# An antibody Fv against a HicB-like antitoxin

The binder covers a surface on a HicB-like antitoxin domain-containing protein from Bradyrhizobium, made up of the N-terminal strand, two loop segments and part of a helix.

Target: MDVTYYVALPFVIADDGLAAGEAVECLSANAAVMRAEALSRKPGCAGAVAFSRTGDPSSGDFSDAKLIRKFGEVPDDLSTL

Starting Fv: VH: QVQLQESGPGLVKPSETLSLTCTVSGFSLTGKLGHWVRQAPGKGLEWLGVIDIGGSTNYNTPFTSRLTISVDTSKNQFSLKLSSVTAADTAVYYCARGTKITLEHWGQGTLVTVSS VL: EIVLTQSPDFQSVTPKEKVTITCRASQSVGTRLHWYQQKPDQSPKLLIKHASTLESGIPSRFSGSGSGTDFTLTINSLEAEDAATYYCQQSRDPQFTFGQGTKLEIK

Structure prediction before any mutation:
Amino acid sequence: MDVTYYVALPFVIADDGLAAGEAVECLSANAAVMRAEALSRKPGCAGAVAFSRTGDPSSGDFSDAKLIRKFGEVPDDLSTL
Amino acid sequence: QVQLQESGPGLVKPSETLSLTCTVSGFSLTGKLGHWVRQAPGKGLEWLGVIDIGGSTNYNTPFTSRLTISVDTSKNQFSLKLSSVTAADTAVYYCARGTKITLEHWGQGTLVTVSS
Amino acid sequence: EIVLTQSPDFQSVTPKEKVTITCRASQSVGTRLHWYQQKPDQSPKLLIKHASTLESGIPSRFSGSGSGTDFTLTINSLEAEDAATYYCQQSRDPQFTFGQGTKLEIK
Repeated sequence: MDVTYYVALPFVIADDGLAAGEAVECLSANAAVMRAEALSRKPGCAGAVAFSRTGDPSSGDFSDAKLIRKFGEVPDDLSTL
Repeated sequence: QVQLQESGPGLVKPSETLSLTCTVSGFSLTGKLGHWVRQAPGKGLEWLGVIDIGGSTNYNTPFTSRLTISVDTSKNQFSLKLSSVTAADTAVYYCARGTKITLEHWGQGTLVTVSS
Repeated sequence: EIVLTQSPDFQSVTPKEKVTITCRASQSVGTRLHWYQQKPDQSPKLLIKHASTLESGIPSRFSGSGSGTDFTLTINSLEAEDAATYYCQQSRDPQFTFGQGTKLEIK
């Protein structure tokens, strides 16, 4: 049985680009979008993404992250989410 | 190390509002969900509801008219209010930090007695 | 509401024996069934998630099995500190429910 997780992930400026900050679990897609927007506005934060991931936590088989929204500056390649 | 501590009055009068606060330390509240669970004396565990850091909630259906869960990120706290209490609401109340699947870290619990 | 019914309610056990506790769900929960241990006067502690995955730091004498409606928690060689009440919890429904508990006491 699949579970969908919703996540807001901020990106902060590091020496050679952008680094992921602390991922935030949210109860819905809209909650993740609102949280990502709020994170993107914080001082020191370059941008954020809201995404979902669906899979079976008992087996560890998850689909690739599905991007919902971007805010501000985020890495060009989000495949490592 | 994640630690959770419940605080609030241990005695509440019938018909009044039970109010508790969970303070999280060791890790930021922002990464996980905040849950409330209660346990009446000699009884099993009853899940009450969950909140994310943005304030979105999901409540156990029998409690939707009486229960409010809130979060204060500046204090790393989330809170419980249960209105119109009766003796049936006497229980140990636990806060817990977890996911939408499991409850990974639990507070020590606080007994709330509803009595005139 | 998904109702979880545990068996037995209570069991008096001897150290080093194998102990089996069951949990039956009123409808299929797949593998979204988890086990908690609550020692006397303590908070619950997560033991097993997803029916069979041991939580980090939990001794290997604990194991879980099952899927759908029938689940089992096994303690292969009971130790004195395992005296506790054990609860199953389902997460198929976003509103969690717990079984009524199984209390283990040492003979």

All structures and outcomes here are computed, so they are plausible predictions that no measurement has checked. HC and LC mark the binder's heavy and light chains, each numbered sequentially. The template is the best design so far.

## HC D to G at position 52

What happens when this CDR-H2 aspartate loses its side chain? Predicted affinity falls. HC D52 rests against target C26 and L27 and hydrogen bonds to the L27 backbone. Glycine probably gives up that anchor, though the model cannot place this design reliably.

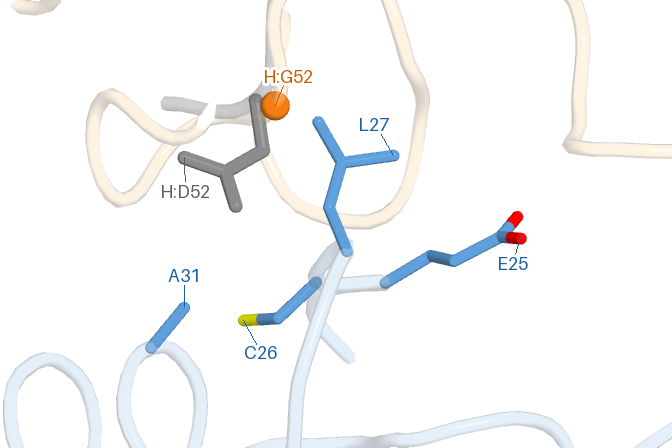
HC D to G at position 52, overlaid on the template's pose near target E25, C26, L27 and A31, with the old side chain gray, the new orange and the target blue. Each close-up shows one of several predicted models, with close polar atoms joined by dashes; the description keeps to bonds found in a majority of the models.

## HC I to L at position 101

Does moving a branch matter in CDR-H3? It brings a large predicted gain, and this design becomes the template. Isoleucine contacts target V3 and Y5, while leucine keeps only V3. The contacts do not explain the gain; leucine's shape may simply fit this hydrophobic patch better.

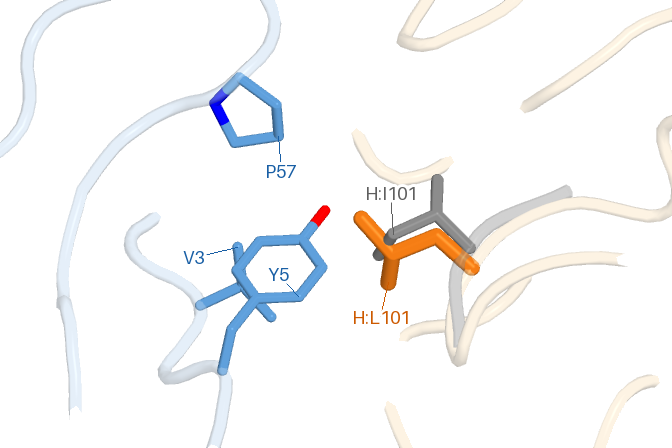
HC I to L at position 101, with target V3, Y5 and P57.

## HC L to I at position 33

What about the opposite swap in CDR-H1? The modelled interaction gets much weaker. HC L33 lies against target E25 and L27, and with isoleucine no dependable binding arrangement emerges. Branching next to the backbone may spoil that fit.

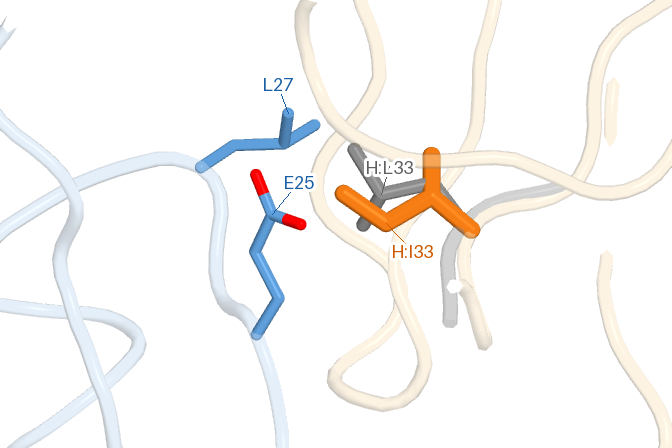
HC L to I at position 33, overlaid on the template's pose near target E25 and L27.

## HC T to R at position 99

How does an arginine fare near target E25? It is expected to hurt. Like threonine, it only grazes the glutamate, despite their opposite charges. The binder also shifts: HC K100 loses its contact with target V3 and its hydrogen bond to the T4 backbone, and LC R32 leaves target M1. Those losses probably account for the result.

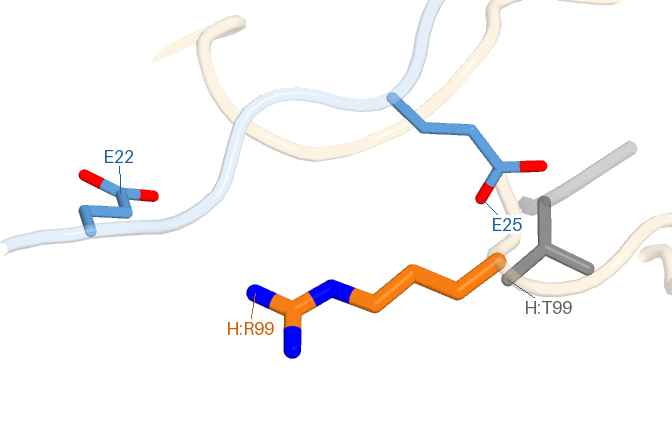
HC T to R at position 99, with the template overlaid on the new pose near target E22 and E25.

## HC G to I at position 31

What does adding a side chain here do? The result is a predicted loss. The backbone hydrogen bond to target E25 survives, so the contacts offer no explanation. CDR-H1 may need glycine's small size or conformational freedom.

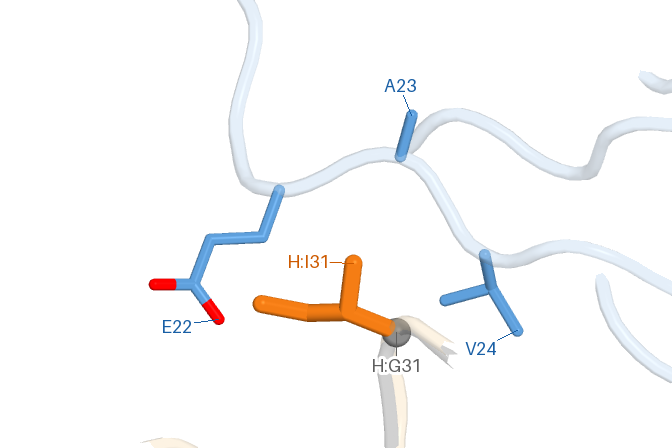
HC G to I at position 31, with target E22, A23 and V24.

## HC I to Y at position 51

How does an aromatic ring suit this CDR-H2 position? Predicted affinity falls sharply. HC I51 only brushes target L27, and the tyrosine design has no reliable placement. The ring may disturb its neighbours, HC V50 and D52, which both hold that leucine.

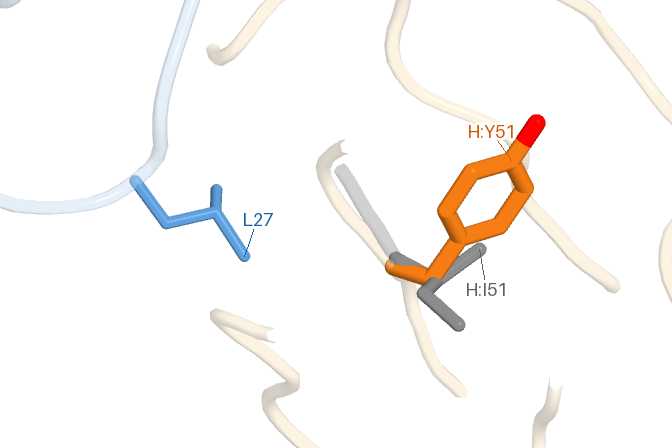
HC I to Y at position 51, overlaid on the template's pose near target L27.

## HC L to V at position 101

What if this hydrophobic side chain shrinks? The modelled interaction gets weaker. Valine keeps target V3 and adds Y5, matching isoleucine's contacts. Both branch at the beta carbon and both trail leucine, suggesting that shape matters more than reaching Y5.

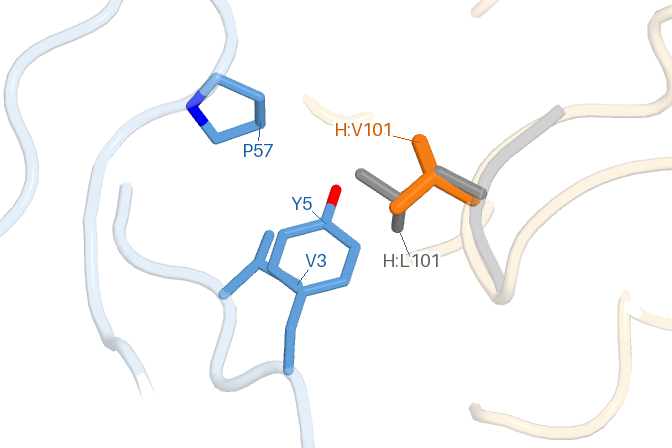
HC L to V at position 101, with target V3, Y5 and P57.

## LC T to S at position 31

Does this CDR-L1 methyl group matter? Predicted affinity holds about level, and the template keeps threonine. There, LC T31 skims target M1, D56 and S58. Serine hydrogen bonds to S58, and HC L101 picks up target P57, but these contacts bring no clear benefit.

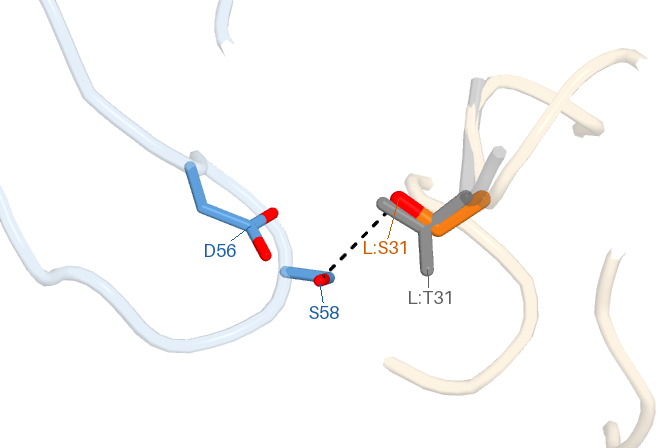
LC T to S at position 31, with target D56 and S58.

## HC S to G at position 56

What follows from trimming this CDR-H2 serine? The mutation is expected to hurt. Serine lightly touches target L27 and A31, while glycine keeps only the slight L27 contact. The lost touch or a floppier loop could be responsible.

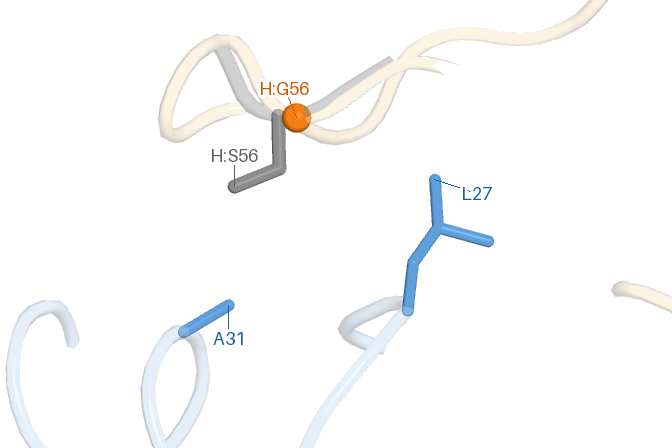
HC S to G at position 56, with target L27 and A31.

## HC I to P at position 53

How does CDR-H2 respond to a proline? The modelled interaction is essentially unchanged, so isoleucine stays. HC I53 meets target V24 and R35, and proline retains only V24, which suggests the R35 contact is dispensable.

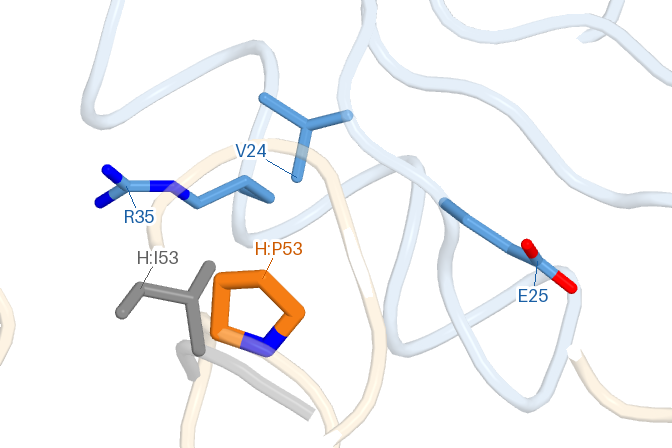
HC I to P at position 53, with target V24, E25 and R35.

## HC V to Y at position 50

What does a larger partner for target L27 do? It produces a large predicted loss. HC V50 already sits against that leucine, and with tyrosine the model finds no convincing complex. The ring probably lacks room.

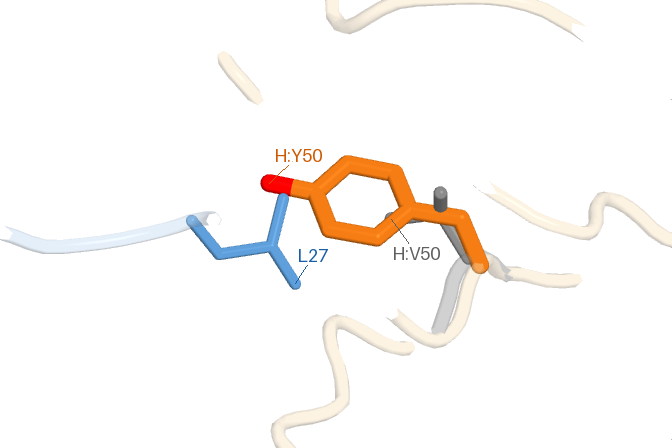
HC V to Y at position 50, overlaid on the template's pose near target L27.

## HC L to W at position 101

What if this CDR-H3 side chain grows? Predicted affinity falls steeply. Leucine fits against target V3, whereas the tryptophan design's placement is uncertain. An indole may be too bulky for the patch.

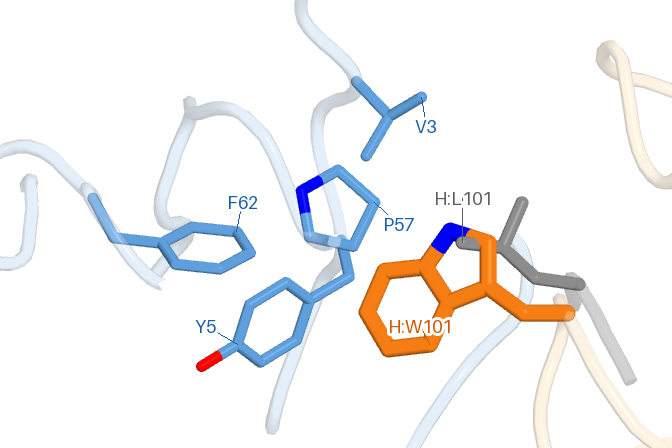
HC L to W at position 101, with target V3, Y5, P57 and F62.

## HC L to P at position 33

How does proline fare in place of this leucine? It is expected to hurt badly, and no trustworthy pose remains. Proline probably cannot reproduce leucine's contacts with target E25 and L27, and may distort the backbone too.

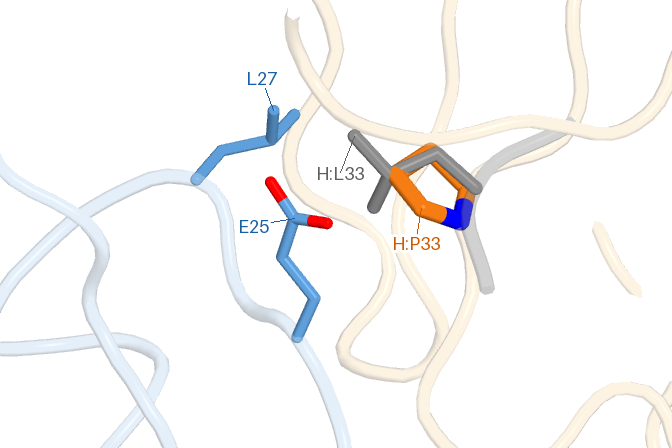
HC L to P at position 33, overlaid on the template's pose near target E25 and L27.

## HC G to P at position 31

What comes of stiffening CDR-H1 here? The modelled interaction gets weaker, although the backbone hydrogen bond to target E25 persists. As with isoleucine, the contacts leave this unexplained, and a need for a small, flexible residue would fit both results.

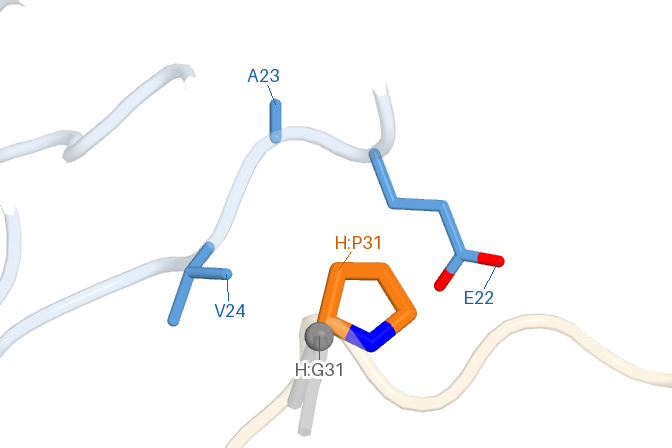
HC G to P at position 31, with target E22, A23 and V24.

## LC R to L at position 32

What happens when this CDR-L1 charge gives way to a hydrophobic group? Predicted affinity rises greatly, making this the new template. Arginine contacts target M1 and V3 and hydrogen bonds to the D2 backbone. Leucine drops the bond but keeps both contacts, and HC L101 gains target P57. Leucine probably suits these nonpolar neighbours because it avoids the cost of partly burying a charge.

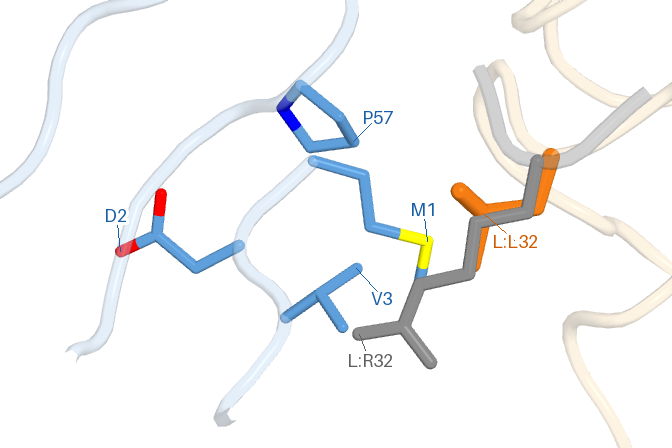
LC R to L at position 32, with target M1, D2, V3 and P57.

## HC F to R at position 27

Does a positive charge at this CDR-H1 position make a difference? Predicted affinity stays about the same, and the template keeps phenylalanine. Neither residue makes lasting contact with the target, which probably explains the indifference.

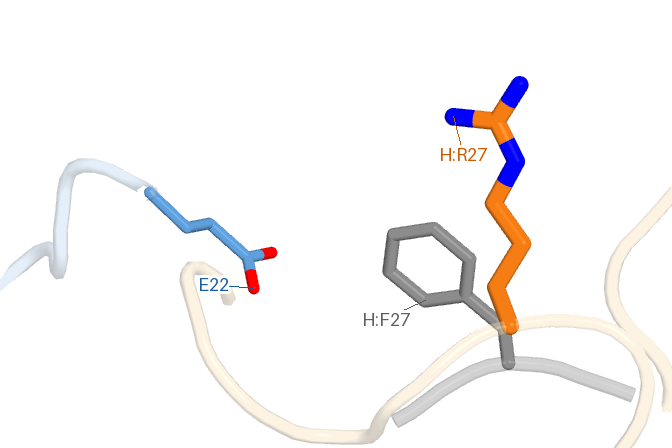
HC F to R at position 27, with target E22.

## What this target wants from a binder

The best design carries two mutations, HC I to L at position 101 and LC R to L at position 32. Its interface is modelled with confidence, and its predicted affinity is far above that of the start.

Final Fv: VH: QVQLQESGPGLVKPSETLSLTCTVSGFSLTGKLGHWVRQAPGKGLEWLGVIDIGGSTNYNTPFTSRLTISVDTSKNQFSLKLSSVTAADTAVYYCARGTKLTLEHWGQGTLVTVSS VL: EIVLTQSPDFQSVTPKEKVTITCRASQSVGTLLHWYQQKPDQSPKLLIKHASTLESGIPSRFSGSGSGTDFTLTINSLEAEDAATYYCQQSRDPQFTFGQGTKLEIK

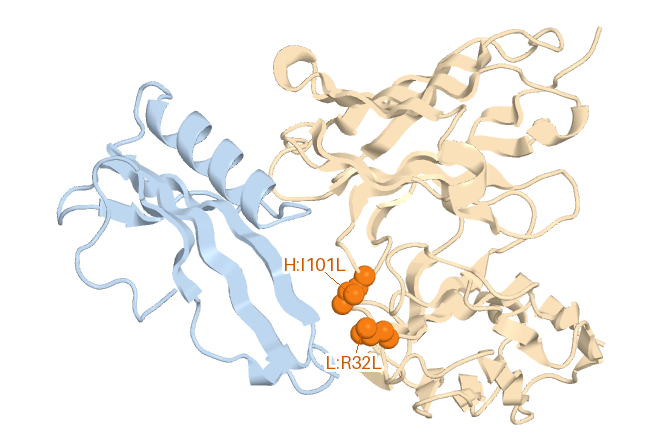
The final complex, with the target pale blue, the binder pale orange and the mutated side chains as orange spheres.

The predictions favor leucines at HC 101 and LC 32, covering the hydrophobic patch of target M1, V3 and P57. Beside them, HC K100 lies against target V3 and Y5 and hydrogen bonds to the T4 backbone. Around target E25 and L27, they favor keeping the aliphatic HC L33 and V50, the small polar HC D52 and S56, and HC G31 with its backbone hydrogen bond.

HC 27, HC 53 and LC 31 each tolerate the one mutation tried. The predictions weigh against large aromatics at HC 50, 51 and 101, beta-branched residues at HC 31, 33 and 101, proline at HC 31 and 33, glycine at HC 52 and 56, and arginine at HC 99.